Student: The target is a cupin domain-containing protein from Rhodococcus: MAWSTDPAQPVSVTGDDPAPGVPSLLPAVGETRLIILTLPPDSTMAEPTFDGPGYVAEQLAHSPGLAETFEPNGMHRTPTIDYTLVLDGDVTLELDNEVTTDLHPGDLVVQNATRHAWRNRSGRTVTLAAILIGTKQEN

The starting antibody Fv, with heavy (HC) and light (LC) chains each numbered sequentially, is: VH: EVKLLESGGGLVQPGGSLKLSCAASGFTIRIYRMNWVRQAPGKGLEWIGEILPFTDTTNYTPSLKDKFIISRDNAKNTLYLQMIKVRSEDTALYYCVRGDPGDDSFPSWGQGTLVTVSA VL: QAVVTQESALTTSPGETVTLTCRSSTGAVTTGHYANWVQEKPDHLFTGLIGGTSNRIPGVPARFSGSLIGDKAALTITGAQTEDEAIYFCALLYGDLWVFGGGTKLTVL

All structures and binding outcomes here come from computation rather than measurement.

What happens with HC R33N + HC T57H + LC G95A?

Tutor: The starting design has no reliable placement on the target, so the old residues have no known partners. The predicted effect is negative. The mutant cannot be placed reliably either, leaving the drop unexplained, and the start remains the running best.

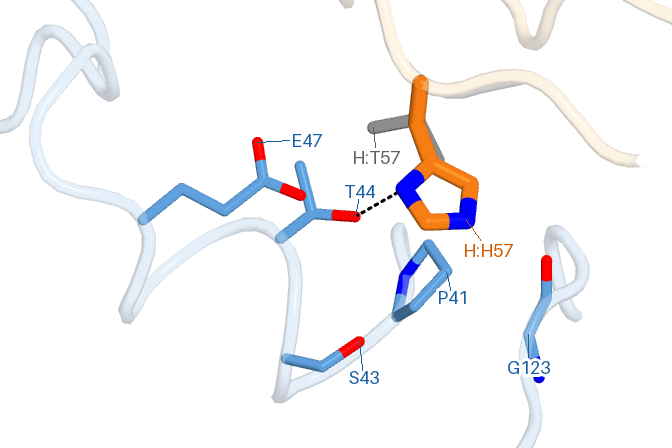
HC T57H near target P41, S43, T44, E47 and G123, with the old binder overlaid on the new pose (old side chain gray, new orange, target blue). Dashes in these pictures mark polar contacts in a single prediction; only those that persist from model to model count as bonds in the text.

Student: What about LC G95N alone?

Tutor: This CDR-L3 glycine has no contacts we can trust. Predicted affinity rises sharply, and the mutant becomes the running best. A defined pose emerges, with LC N95 hydrogen bonding to target S43 and E47 and pairing backbones with target G123. Its amide can both donate and accept hydrogen bonds, which probably suits this polar patch.

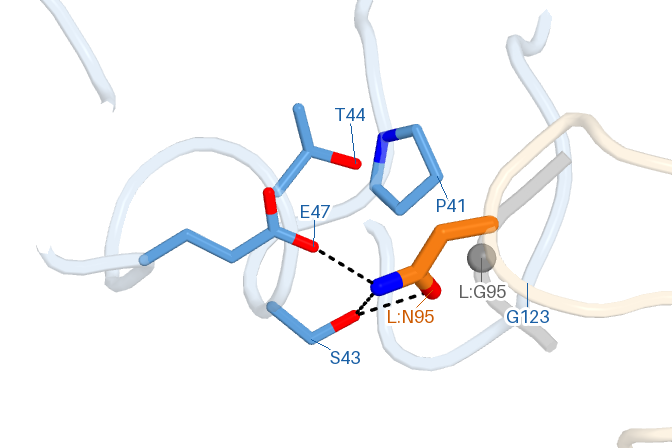
LC G95N with target P41, S43, T44, E47 and G123.

Student: And HC R33Q + HC G102K + LC L93N?

Tutor: HC R33 forms a salt bridge with target D88, bonds to the backbone of T125 and lies against the like-charged R124. HC G102 grazes target D88, G89, P105 and R124, while LC L93 rests on G123 and R124. The calculation strongly disfavors this mutant, and no dependable pose remains. Losing the salt bridge, bringing lysine near target R124 or making a hydrophobic contact polar could each contribute.

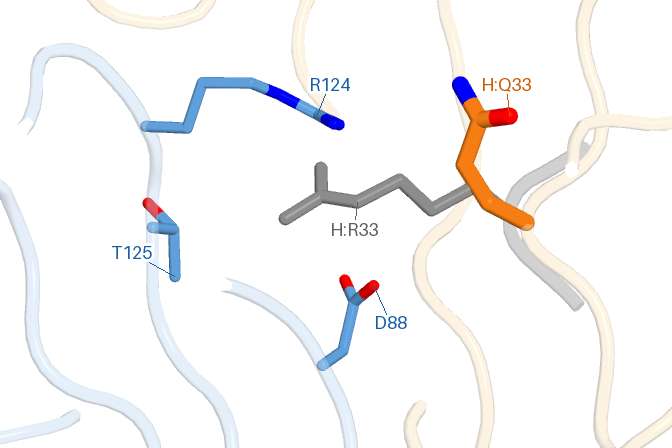
HC R33Q with target D88, R124 and T125.

Student: How does HC T57I + LC Y94I fare?

Tutor: HC T57 sits against target D6, and LC Y94 just brushes target G123. Predicted affinity is much lower. HC I57 meets target T38 instead, and LC I94 still only brushes G123. LC G32 gains a backbone bond to target G123, but HC R33 loses its packing against D88 and R124. That loosening may matter, though neither substitution can be singled out.

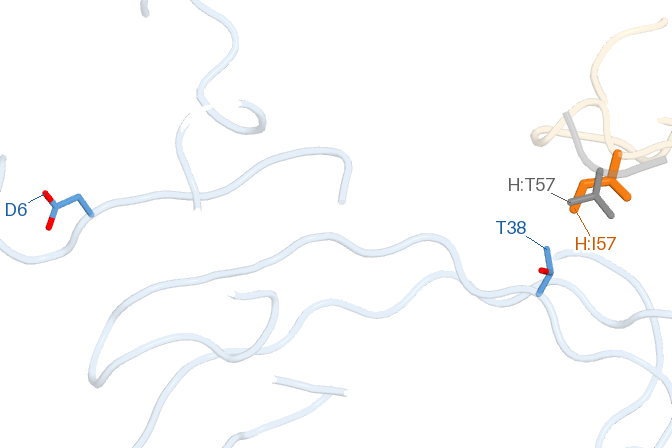
HC T57I with target D6 and T38.

Student: What does HC P53I + HC D104A + LC L93V do?

Tutor: HC P53 in CDR-H2 touches target D88, HC D104 in CDR-H3 makes a salt bridge with target R124, and LC L93 lies on G123 and R124. The combination is expected to help, and it becomes the running best. HC I53 spreads across target L87, D88 and T127, while LC V93 keeps the leucine's partners. HC A104 has no lasting contact, but target R124 now bonds to the backbone of HC G102. LC G32 pairs backbones with target G123, and HC D103 comes close to the like-charged D90. Broader packing plausibly outweighs the lost salt bridge, though the credit is shared.

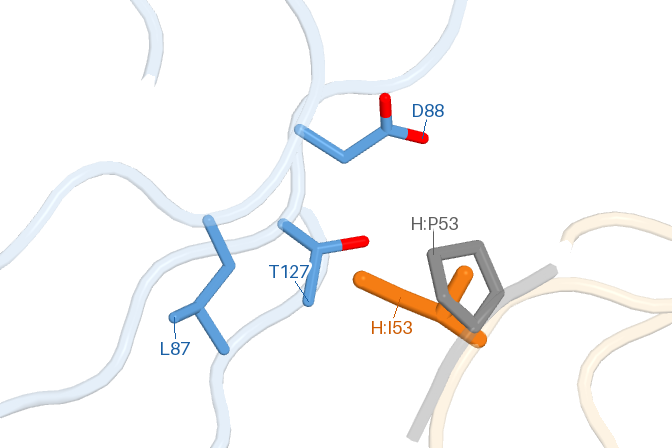
HC P53I with target L87, D88 and T127.

Student: How about HC T55F + LC V93W + LC D96W?

Tutor: HC T55 lightly touches target I36 and T38, and LC V93 rests on G123 and R124. LC D96 nestles against target P41, R124 and T125, hydrogen bonding to the G123 backbone and to both backbone and side chain of T125. Predicted affinity falls steeply, and the binder can no longer be placed with confidence. The aromatic rings may crowd the interface, and tryptophan cannot accept hydrogen bonds as aspartate does.

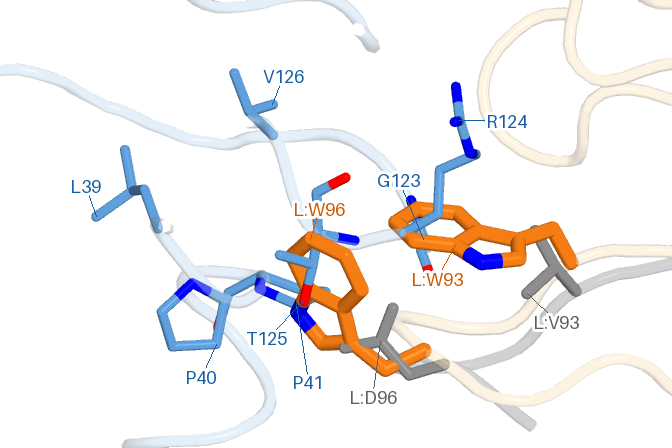
LC D96W and LC V93W overlaid on the earlier design's pose, with target L39, P40, P41 and G123 through V126.

Student: What comes of HC I53P + HC A104G + LC V93L?

Tutor: HC I53 covers target L87, D88 and T127, HC A104 has no stable partner, and LC V93 meets target G123 and R124. This mutant is disfavored by the calculation. The proline reaches only target D88, the glycine skims R124, and the leucine keeps the valine's partners. Small gains appear elsewhere, but LC G32 loses its backbone bond. Since HC 104 still lacks its aspartate, removing that charge probably does not explain the earlier gain by itself.

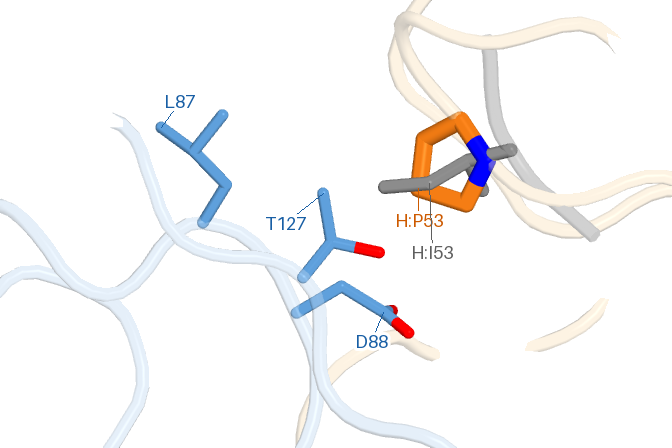
HC I53P with target L87, D88 and T127.

Student: And HC I29L + HC I53G + LC N95G?

Tutor: HC I29 makes no lasting contact, HC I53 lies across target L87, D88 and T127, and LC N95 bonds to target S43, E47 and G123. These substitutions are expected to hurt. HC L29 stays off the target, HC G53 merely grazes T127, and LC G95 keeps only the backbone bond to G123. Stripping those side chains is the likely cost, although a pose survives here without the asparagine.

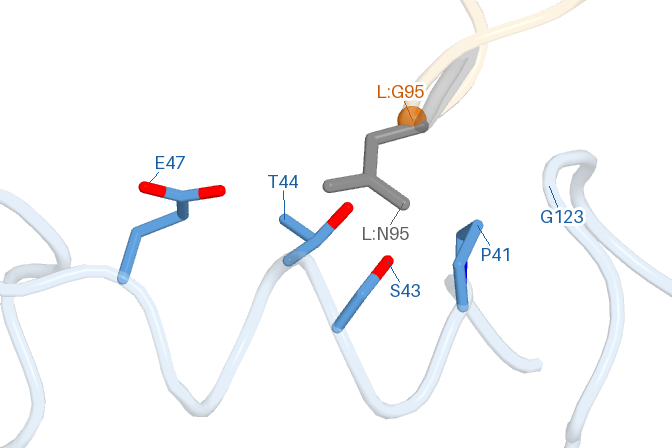
LC N95G with target P41, S43, T44, E47 and G123.

Student: What is the prediction for LC G32S + LC Y94K?

Tutor: LC G32 in CDR-L1 pairs backbones with target G123, which LC Y94 only brushes. Predicted affinity is higher, so this is the new running best. LC S32 keeps the backbone bond and adds packing against target S122, while LC K94 remains at the fringe. The serine offers the visible explanation, but the lysine may contribute too.

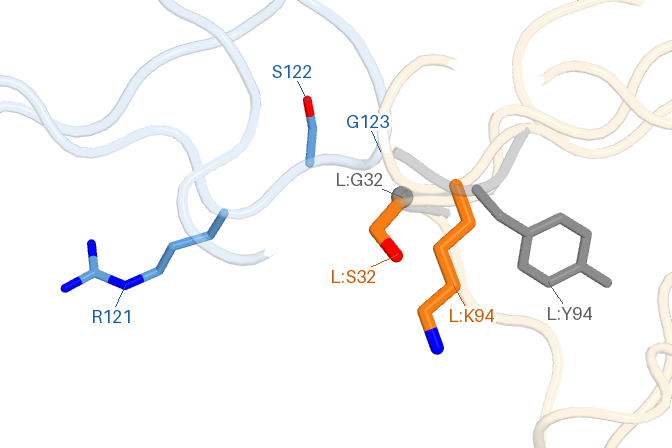
LC G32S and LC Y94K with target R121, S122 and G123.

Student: What about HC G102Q?

Tutor: The glycine's backbone hydrogen bonds to target D88 and R124. Predicted affinity is essentially unchanged, and the running best stays. The glutamine gives up those bonds but leans on target P105 and bonds to its backbone, while HC R33 regains contacts with target R124 and T125. It looks like an even trade.

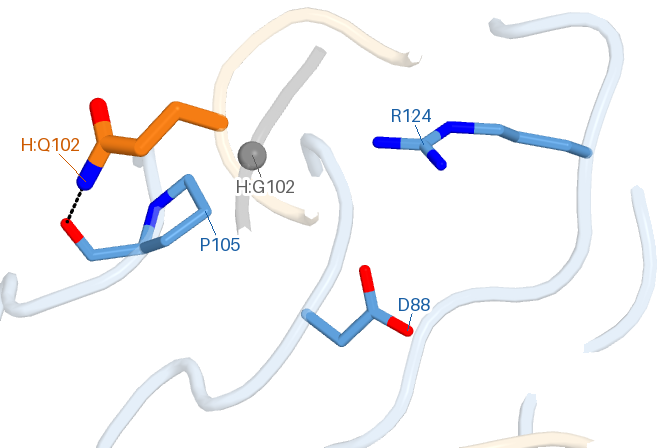
HC G102Q with target D88, P105 and R124.

Student: And LC D96W by itself?

Tutor: The aspartate fits against target P41, R124 and T125, with hydrogen bonds to G123 and T125. The predicted effect is strongly negative. Tryptophan retains only the backbone bond to target G123. HC R33 and LC N95 also lose packing, and new heavy-chain contacts do not compensate. This site seems to need a compact hydrogen-bond acceptor, and the substitution could account for much of the earlier loss with the aromatic trio.

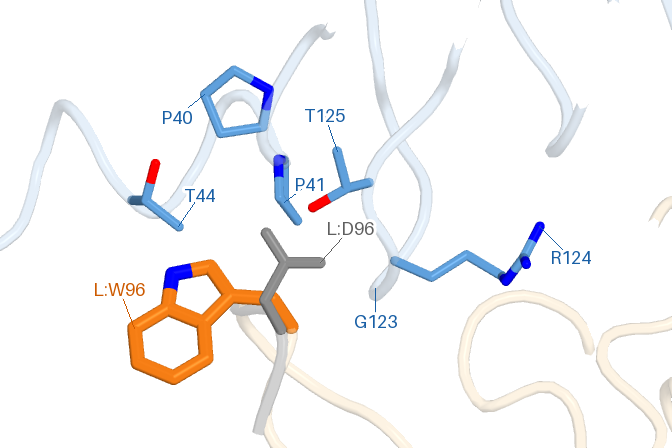
LC D96W with target P40, P41, T44, G123, R124 and T125.

Student: How does HC I29F + HC L52I + HC G102Q compare?

Tutor: HC I29 has no steady partner, HC L52 rests on target T125, and HC G102 bonds to target D88 and R124. The calculation is about neutral, so nothing is carried forward. HC F29 stays clear, HC I52 keeps the T125 contact, and HC Q102 again turns to target P105. Either aliphatic isomer appears adequate at HC 52.

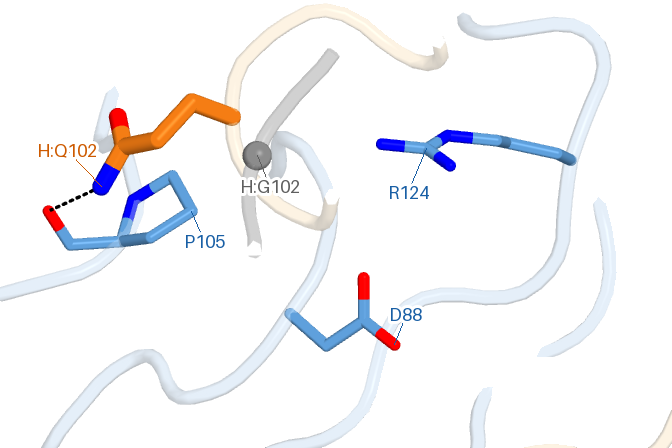
HC G102Q with target D88, P105 and R124.

Student: What happens with LC Y34L + LC D96S?

Tutor: LC Y34 hydrogen bonds to target D90 and lies against S122 and R124, while LC D96 holds target P41 and G123 through T125. Predicted affinity falls a long way, with no trustworthy pose left. Leucine lacks the tyrosine's hydroxyl and flat ring, and serine lacks the aspartate's reach and charge. Either loss could be responsible.

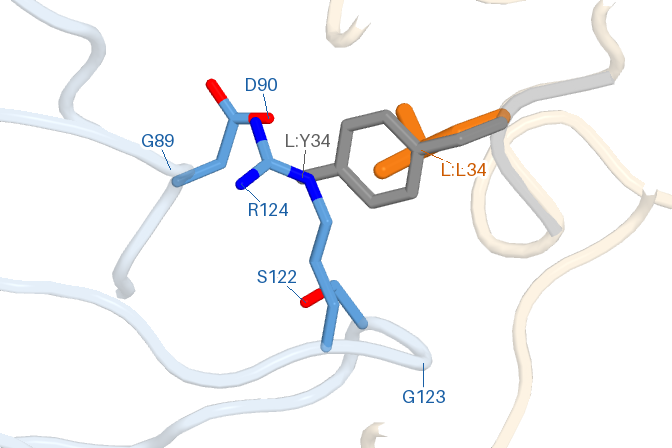
LC Y34L overlaid on the earlier design's pose, with target G89, D90, S122, G123 and R124.

Student: And HC I29F alone?

Tutor: This CDR-H1 isoleucine does not engage the target. Predicted affinity holds about level, and the running best is unchanged. Phenylalanine makes no steady contact either, which probably explains the tolerance.

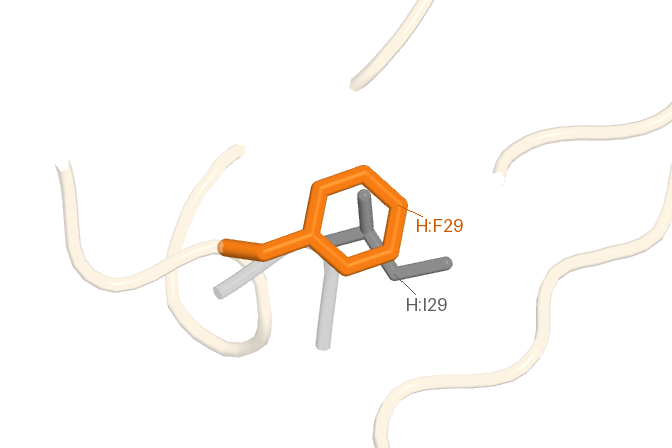
HC I29F, with no target residue close enough to draw.

Student: What about HC R30V + LC K94L?

Tutor: HC R30 has no persistent contact, and LC K94 only skims target G123. The pair is expected to hurt considerably. The pose shifts, with HC V30 meeting target P72 and LC L94 out of steady contact. The old contacts do not explain so large a loss. Both mutants with an aliphatic residue at LC 94 are strongly disfavored, but each carries another substitution.

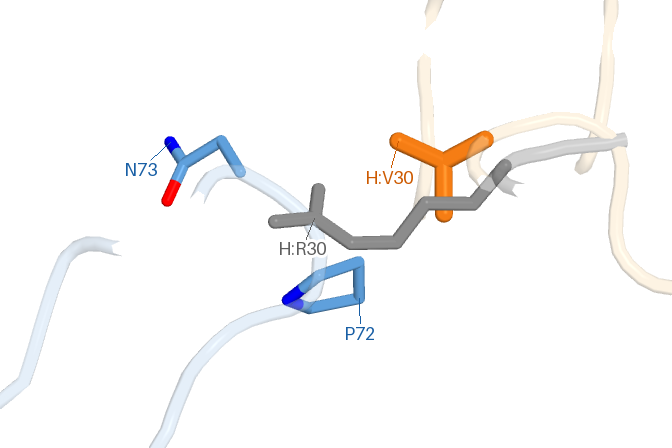
HC R30V with target P72 and N73, the old binder overlaid on the new pose.

Student: Which design is best overall?

Tutor: The one carrying HC P53I + HC D104A + LC G32S + LC Y94K + LC G95N + LC L93V. Its predicted affinity is far higher than the start's, and its modelled interface is confident.

Its sequence is: VH: EVKLLESGGGLVQPGGSLKLSCAASGFTIRIYRMNWVRQAPGKGLEWIGEILIFTDTTNYTPSLKDKFIISRDNAKNTLYLQMIKVRSEDTALYYCVRGDPGDASFPSWGQGTLVTVSA VL: QAVVTQESALTTSPGETVTLTCRSSTGAVTTSHYANWVQEKPDHLFTGLIGGTSNRIPGVPARFSGSLIGDKAALTITGAQTEDEAIYFCALVKNDLWVFGGGTKLTVL

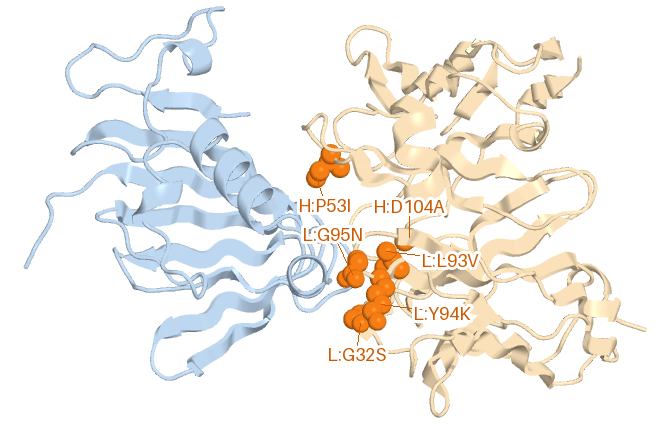
The whole final complex, target pale blue and binder pale orange, with side chains that differ from the start as orange spheres.

Student: So what does this target want from a binder?

Tutor: The predictions favor a polar grip on the target loop from S122 to T125. The clearest evidence is for asparagine at LC 95, reaching target S43 and E47, and aspartate at LC 96, bonding to T125. Around them sit a small serine at LC 32, a tyrosine at LC 34 bonding to target D90, and a compact valine at LC 93. On the heavy chain, they favor arginine at HC 33 against target D88, with HC L52, I53, F54 and T55 providing largely hydrophobic cover over target T125, T127, L87 and I36. Support for these surrounding positions comes only from contacts and combined substitutions.

HC 29 and HC 102 allow some variation, and the HC 104 salt bridge appears dispensable. The predictions argue against tryptophan at LC 96 and, less certainly, against trimming HC 53, removing the polar groups at HC 33 or LC 34, or putting aliphatic residues at LC 94.